Mutating a nanobody against a Rhodococcus sulfur carrier protein

The target was the molybdopterin synthase sulfur carrier subunit from Rhodococcus.

Target sequence: MVEVRYFAGAKDASGCASETFELPEGSDLTALRAAVLDRHGTALEDVLRVSAFLVGDALTRDLSTTVGDRVDVLPPFAGG

Starting nanobody: EVQLVESGGGVVQPGGSLRLSCAASGSTGNILIMAWYRQAPGKQRELVALIYDFVPLKSADSVKGRFTISRVNAKDTVYLQMNSLRPEDTALYYCYMDFLTGKEYKEYWGQGTLVTVSS

Predicted structure:
Amino acid sequence: MVEVRYFAGAKDASGCASETFELPEGSDLTALRAAVLDRHGTALEDVLRVSAFLVGDALTRDLSTTVGDRVDVLPPFAGG
Amino acid sequence: EVQLVESGGGVVQPGGSLRLSCAASGSTGNILIMAWYRQAPGKQRELVALIYDFVPLKSADSVKGRFTISRVNAKDTVYLQMNSLRPEDTALYYCYMDFLTGKEYKEYWGQGTLVTVSS
């Protein structure tokens, strides 16, 4: 189980502040992004493209990063 | 170009407090993330606290309830208030900021400020 938390524009576009996904052990952010887009459709595509991700204690934009129990989706500051 | 200038480090007794500050200078663009990291001798660099916009999002479990990250609304300055310091908090503390300039994301790191907690 991977908890995904959405902030700013990602929260607005997804319609939720957080949710969980079941991903195979060892899945990376590429797999998580695909699962998110599968659930929410293309509404999140642009937001995810410009977002950074907080994976555990690692802030990254490298989609090959293996996900753990929690990922925070951090788009550019809203309104800016 | 952006330069990060840290200050506030020093030597303090266990139980004491320090306030670290970091200011971005130059053209900053849109700031995405501000954070503090630390690296103790022989250890990997670890995230201490991270602030997204004006919302503290994450602190290391080992500092929860003791350290507070904040930023100044009118400036690109981030602070780390460190209370109830312990010897294991001894480390080089790095300021981190992530900026969106045009279509390019840039990560900036300070040179580090040393915090020593000794009895």

Every structure and binding outcome described here was predicted by computation, not measured.

Round 1 changed the nanobody's Asp53 and Leu57, both in CDR2, to Phe. The design ranked about the same, so the starting sequence remained the template, the best design so far. Phe53 kept the aspartate's contact with target Phe77 and added Pro76, while Phe57 kept the leucine's contacts with target Phe7 and Leu74 and added Leu54. The binder's Ile33 and Tyr52 lost some packing, which may have offset these additions.

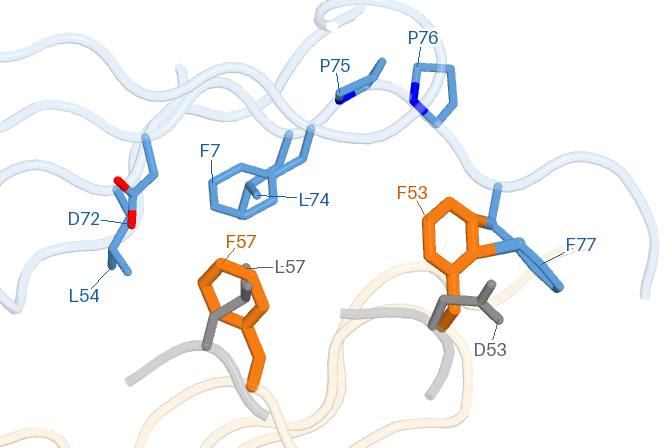
Asp53 to Phe and Leu57 to Phe near target Phe7, Leu54, Leu74, Pro76 and Phe77, with old side chains gray, new ones orange and target residues blue. In every panel, a dashed line is a polar contact in that particular model; a bond that most other predictions lack is treated as absent in the text.

Round 2 tried Ile31 to Trp in CDR1 and Asp53 to Ile in CDR2, and predicted affinity was essentially unchanged. Ile31 had rested on target Phe77, whereas the tryptophan found no stable partner. Ile53 lay against Phe77 as the aspartate had. Neither original side chain seemed essential.

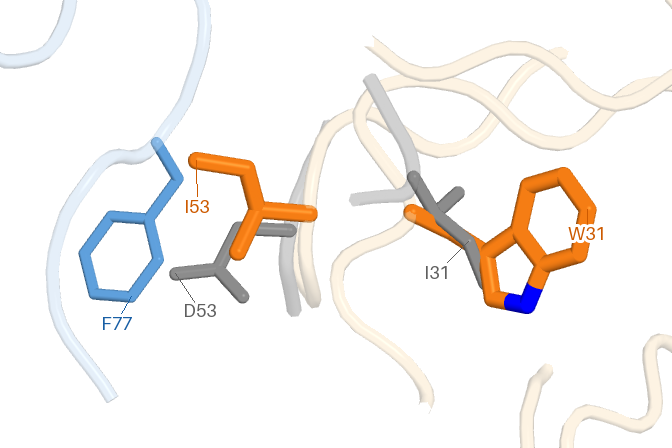
Ile31 to Trp and Asp53 to Ile, with target Phe77.

In round 3, Ile33 to Val in CDR1 and Asp53 to Gly in CDR2 left the ranking about where it was. The shorter valine still met target Leu59 but no longer reached Leu74, and Gly53 only grazed target Phe77. The binder's Leu57 picked up target Leu54, perhaps compensating.

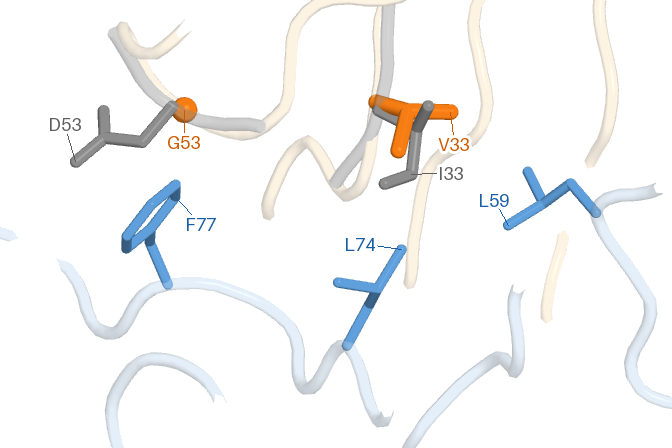
Ile33 to Val and Asp53 to Gly, with target Leu59, Leu74 and Phe77.

Round 4 paired Thr28 to Ile in CDR1 with Asp53 to Phe, and the design ranked roughly level with the template. Position 28 made no lasting contact with either side chain. Phe53 again covered target Pro76 and Phe77, while the binder's Tyr52 again lost Phe77, suggesting that the two rings competed for one surface.

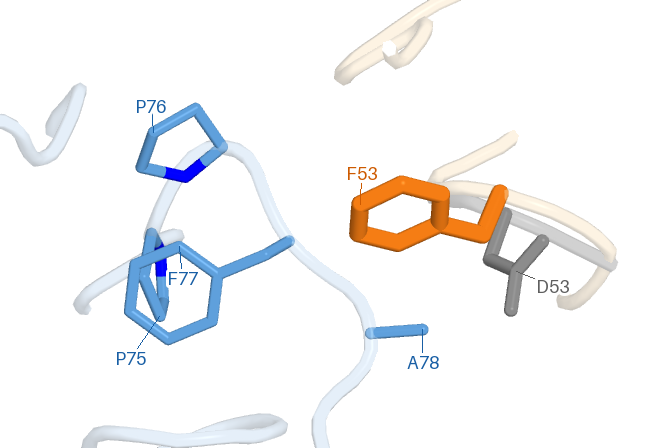
Asp53 to Phe beside target Pro75, Pro76, Phe77 and Ala78.

Round 5 combined Ile31 to Trp, Leu57 to Lys and, in CDR3, Leu100 to Met. Predicted affinity was lower. In the template, Ile31 had touched target Phe77, Leu57 had touched Phe7 and Leu74, and Leu100 had touched Pro76. The mutant could not be placed reliably on the target. A charged lysine on a hydrophobic patch was a plausible cause, though it was not tested alone.

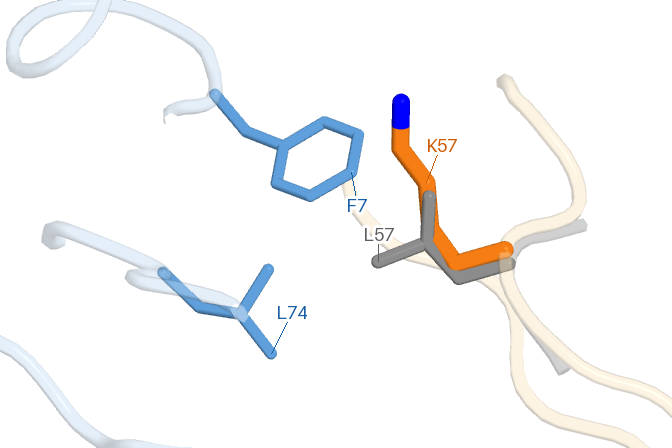
Leu57 to Lys, with target Phe7 and Leu74.

Round 6 made Leu50 to Gln in CDR2, with Leu100 to Ile and Tyr105 to Trp in CDR3, and ranked worse. Leu50 had packed against target Leu59 and Leu100 against Pro76. Tyr105 had lain on target Val50 and Arg61 and hydrogen-bonded to the Val50 backbone. No trustworthy binding arrangement emerged, so new contacts could not explain the loss, although a polar glutamine would be a poor partner for Leu59.

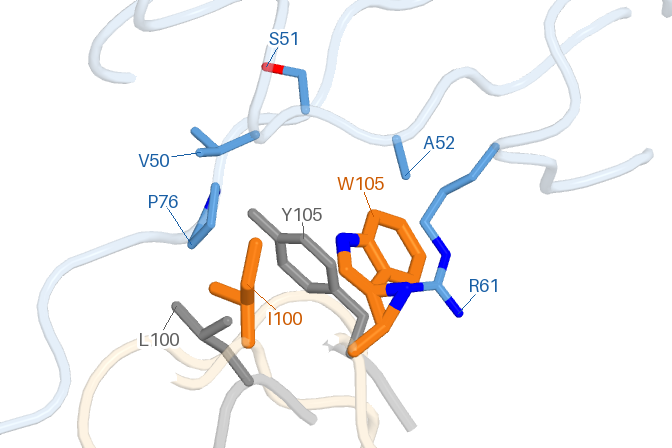
Leu100 to Ile and Tyr105 to Trp near target Val50, Arg61 and Pro76.

Round 7, with Tyr52 to Arg in CDR2 and Tyr96 to Leu in CDR3, was expected to give a weaker binder. Tyr52 had nestled among target Phe7, Ala8, Leu74, Pro75 and Phe77, with a hydrogen bond to the Pro75 backbone, and Tyr96 had met target Leu59. The mutant's position on the target was uncertain. A flexible, charged arginine probably could not replace a ring in such a nonpolar site.

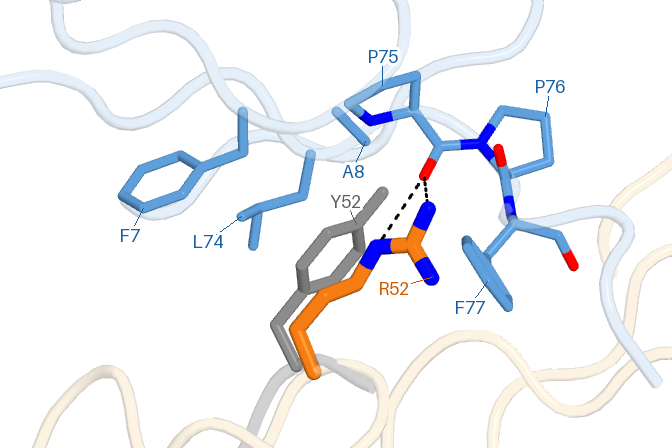
Tyr52 to Arg among target Phe7, Ala8, Leu74, Pro75 and Phe77.

Round 8 changed Leu50 to Asp and Tyr105 to Ala, and the design ranked lower. Again the prediction gave no dependable complex. Aspartate put a charge where leucine had met target Leu59, and alanine removed the ring that had covered target Val50 and Arg61. Either could have been responsible.

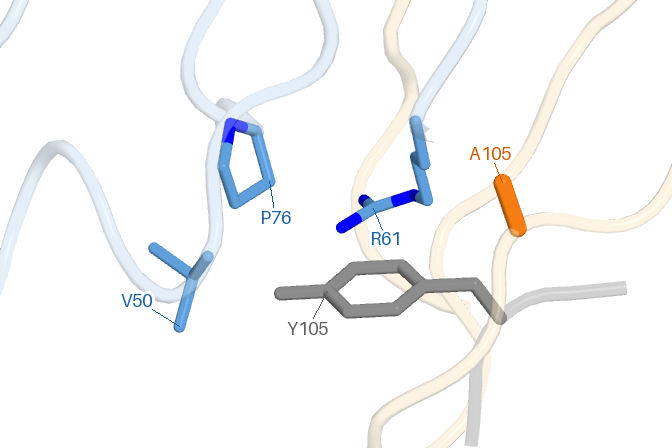
Tyr105 to Ala, with target Val50, Arg61 and Pro76.

Round 9 introduced Leu32 to Asn in CDR1 and Leu100 to Trp in CDR3. Predicted affinity was higher, and this design became the template. Each leucine had touched only target Pro76, and both replacements kept that contact. Asn32 also packed against target Phe77 and hydrogen-bonded to its backbone, while the broad ring of Trp100 extended to target Val50. Both reached further, so neither could take sole credit.

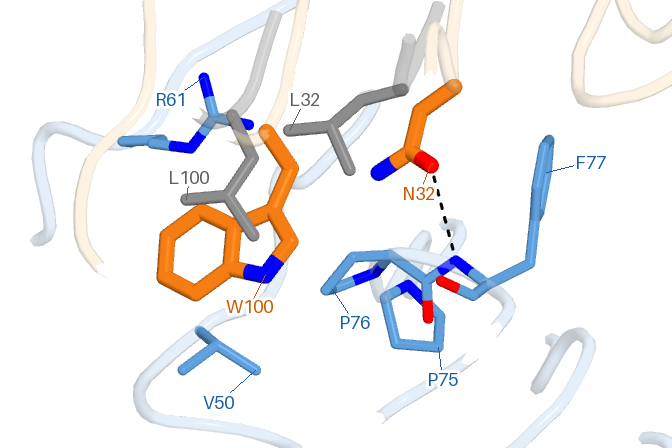
Leu32 to Asn and Leu100 to Trp near target Val50, Pro76 and Phe77.

In round 10, Lys58 to Tyr in CDR2 and Gly102 to Asp in CDR3 ranked better and were both kept. Lys58 had touched target Leu54 and formed a salt bridge with Asp57, whereas Tyr58 simply lay against Asp57. The binder's framework residue Leu47 lost its own contact with Asp57, and position 102 had no consistent partner before or after. The contacts did not explain the gain.

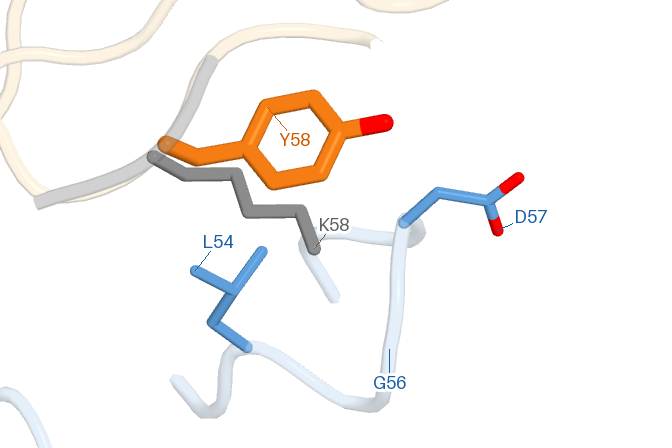
Lys58 to Tyr beside target Leu54, Gly56 and Asp57.

Round 11 changed Leu50 to Arg, Tyr58 to Arg and Tyr96 to Asn, and predicted affinity fell. Arg50 hydrogen-bonded to the backbone of target Asp57, and Arg58 formed a salt bridge with its side chain, but positions 50 and 96 both let go of target Leu59. The nanobody shifted, and its Asp98 lost a salt bridge to target Arg61. The new polar bonds apparently did not repay these losses.

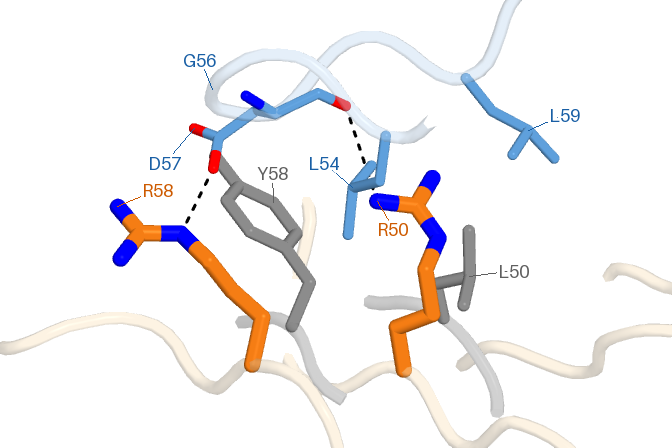
Leu50 to Arg and Tyr58 to Arg near target Leu54, Asp57 and Leu59.

Round 12 brought Asn32 to Thr in CDR1, with Asp98 to Leu and Phe99 to Val in CDR3. The design ranked higher and became the template. Thr32 stayed on target Pro76 and Phe77 without the backbone hydrogen bond. Leu98 gave up the salt bridge and only brushed target Ala52, Leu59 and Arg61, while position 99 still made no stable contact. The benefit may have been indirect, since the binder's Tyr58 gained target Leu54, and its Tyr105 gained Ser51 and Ala52.

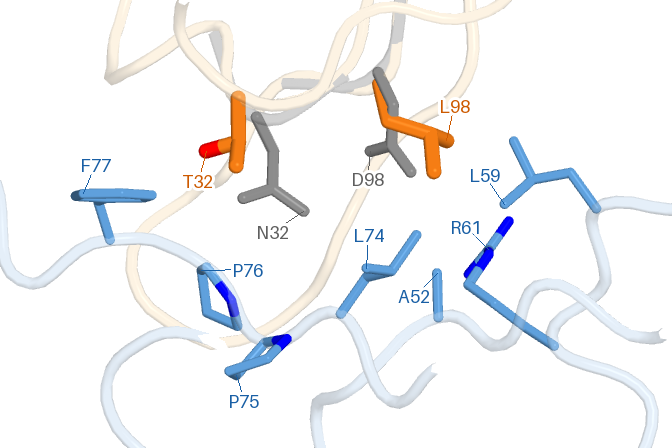
Asn32 to Thr and Asp98 to Leu, with target Ala52, Leu59, Arg61, Pro76 and Phe77.

Round 13 tested Asn30 to Ser and Ile33 to Val in CDR1, plus Tyr105 to Trp. Predicted affinity was about the same, and the template stayed. Position 30 remained at the fringe near target Phe77, and Val33 again fell short of Leu74. By now Tyr105 was hydrogen-bonding to the backbone of target Leu74 and Pro75. Tryptophan bonded to the Val50 backbone instead and kept the packing against Arg61, Pro75 and Pro76, seemingly a tolerable exchange.

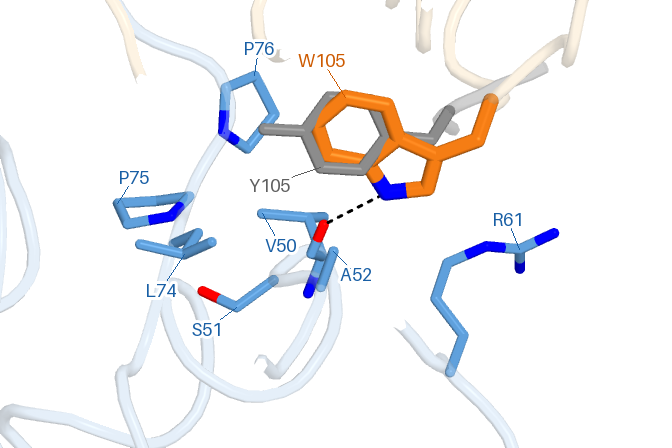
Tyr105 to Trp among target Val50, Arg61, Leu74, Pro75 and Pro76.

Round 14 combined Thr32 to Ile with two CDR3 mutations, Trp100 to Phe and Glu107 to Trp, and ranked worse. Ile32 kept the threonine's partners, and Trp107 leaned on target Arg61, which the glutamate had only skimmed. However, the smaller Phe100 held target Pro76 without reaching Val50, and the binder's Tyr105 lost its backbone hydrogen bond to Arg61 and its packing against Pro75. These losses may have outweighed the added contact.

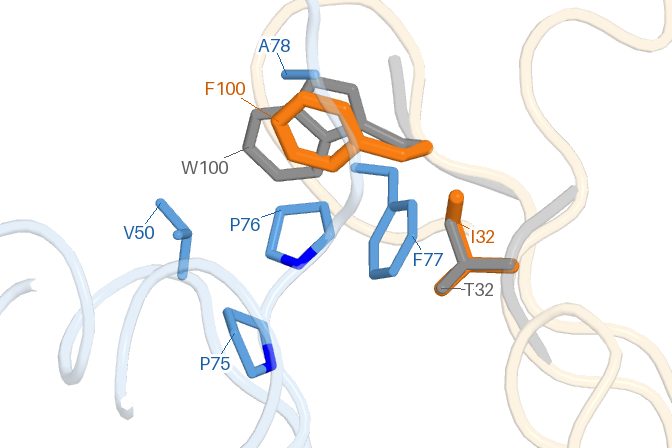
Thr32 to Ile and Trp100 to Phe near target Val50, Pro76 and Phe77.

With Tyr52 to Thr and Tyr105 to Ser in round 15, predicted affinity was far lower. Of the tyrosines' many target partners, Thr52 kept only Leu74 and Ser105 only Arg61. The hydrogen bonds to the Leu74 and Pro75 backbone disappeared, and the nanobody moved. Both replacements had a hydroxyl, but presumably lacked the reach and surface that a ring provides.

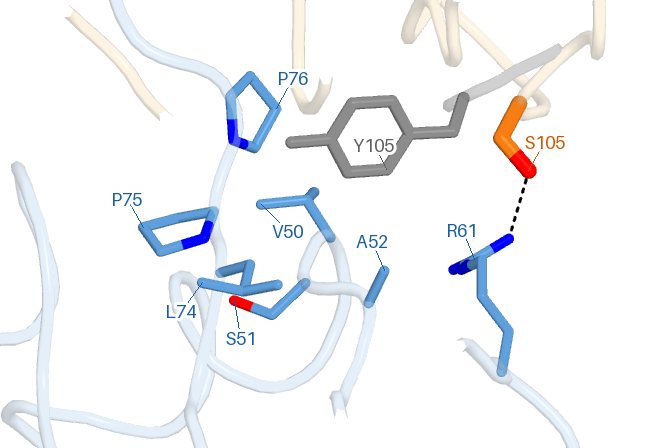
Tyr105 to Ser, with target Ser51, Ala52, Arg61, Leu74 and Pro75.

Round 16 paired Leu57 to Tyr with Tyr105 to Trp, and the design ranked far worse. Tyr57 kept target Phe7, added Leu54 and hydrogen-bonded to Arg5 and Asp72, but both it and the binder's Ile33 lost target Leu74. Trp105 made the same contacts as in round 13, where it was tolerated. That cast suspicion on Tyr57 or on the combination, which took several partners away from Leu74 at once.

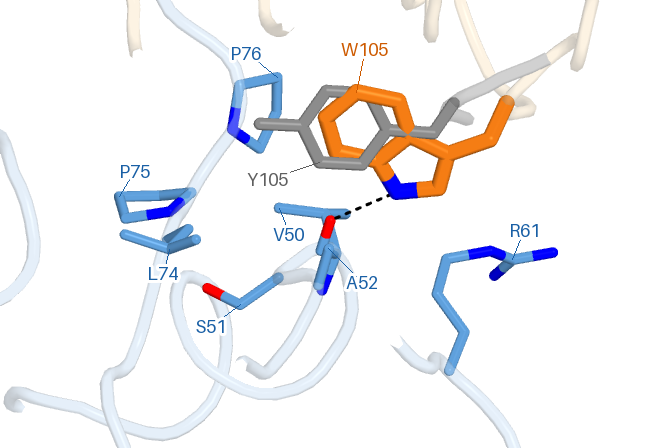
Tyr105 to Trp beside target Val50, Ala52, Arg61, Leu74 and Pro76.

Round 17 changed Asn30 to Ser and Leu50 to Trp, and the result was expected to be a far weaker binder. No reliable placement was found. Asn30 had only brushed the target's tail, and serine had been tolerated there in round 13. The likelier cause was therefore Trp50, perhaps too bulky for the space where leucine met target Leu59.

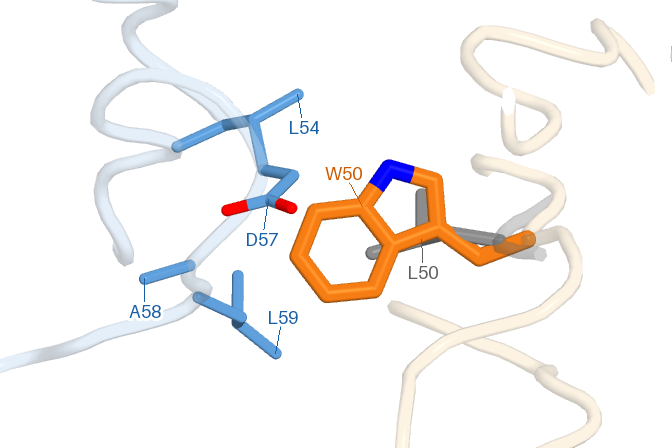
Leu50 to Trp near target Leu54, Asp57, Ala58 and Leu59.

Round 18 made Asp53 to Gly and Tyr58 to Phe, both in CDR2. The design ranked higher, and both mutations were kept. Gly53 loosened the contact with target Phe77, while Phe58 sat against target Leu54 and Asp57 as the tyrosine had. Gly53 had brought no gain in round 3, which hinted that removing the hydroxyl at 58 helped. That was on a different background, however, and the contacts offered no clear reason.

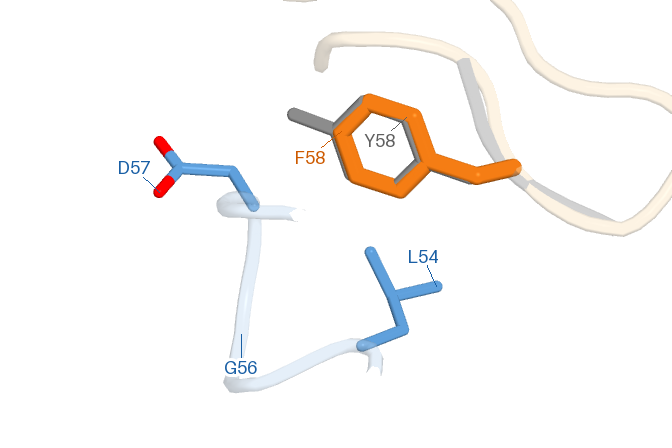
Tyr58 to Phe beside target Leu54, Gly56 and Asp57.

The round 18 design was the best overall, ranking far better than the start, with a confidently predicted interface. It carried Leu32 to Thr, Asp53 to Gly, Lys58 to Phe, Asp98 to Leu, Phe99 to Val, Leu100 to Trp and Gly102 to Asp.

Final nanobody: EVQLVESGGGVVQPGGSLRLSCAASGSTGNITIMAWYRQAPGKQRELVALIYGFVPLFSADSVKGRFTISRVNAKDTVYLQMNSLRPEDTALYYCYMLVWTDKEYKEYWGQGTLVTVSS

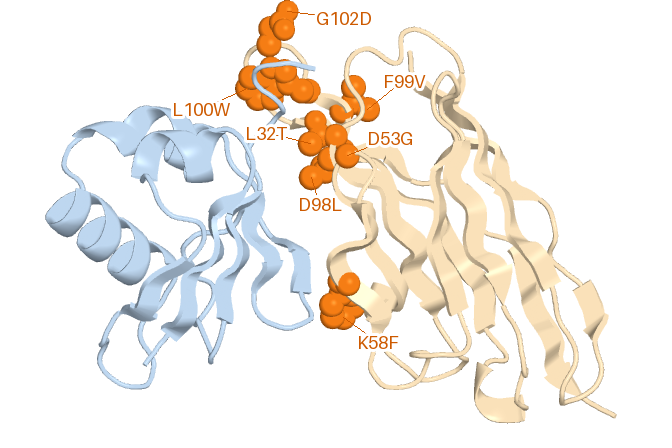
The final complex, with the target pale blue, the binder pale orange and side chains that differ from the start as orange spheres.

Against this target, the predictions favored a largely hydrophobic interface built around aromatic side chains. The binder's Tyr52 covered target Phe7, Ala8, Leu74 and Phe77, its Tyr105 covered Ser51, Ala52, Arg61 and Pro76, and both hydrogen-bonded to the target's backbone. Tryptophan at 105 was tolerated in only one of its combinations. At 100, tryptophan spanned target Val50 and Pro76, which leucine and phenylalanine did not.

Around those rings, the favored designs held target Leu59 with Ile33, Leu50 and Tyr96, and target Phe7 and Leu74 with Leu57. They did best with phenylalanine at 58, against target Leu54 and Asp57, and a small polar residue at 32, beside target Phe77. Binder position 53 accepted very different side chains.

Because mutations always came in groups, the cautions for single positions are inferences. The predictions disfavored polar, charged or very bulky residues at binder position 50, lysine or tyrosine at 57, and loss of the rings at 52, 96 or 105. They also gave no reason to trade hydrophobic packing for polar bonds, since both starting salt bridges were lost in rounds that raised predicted affinity.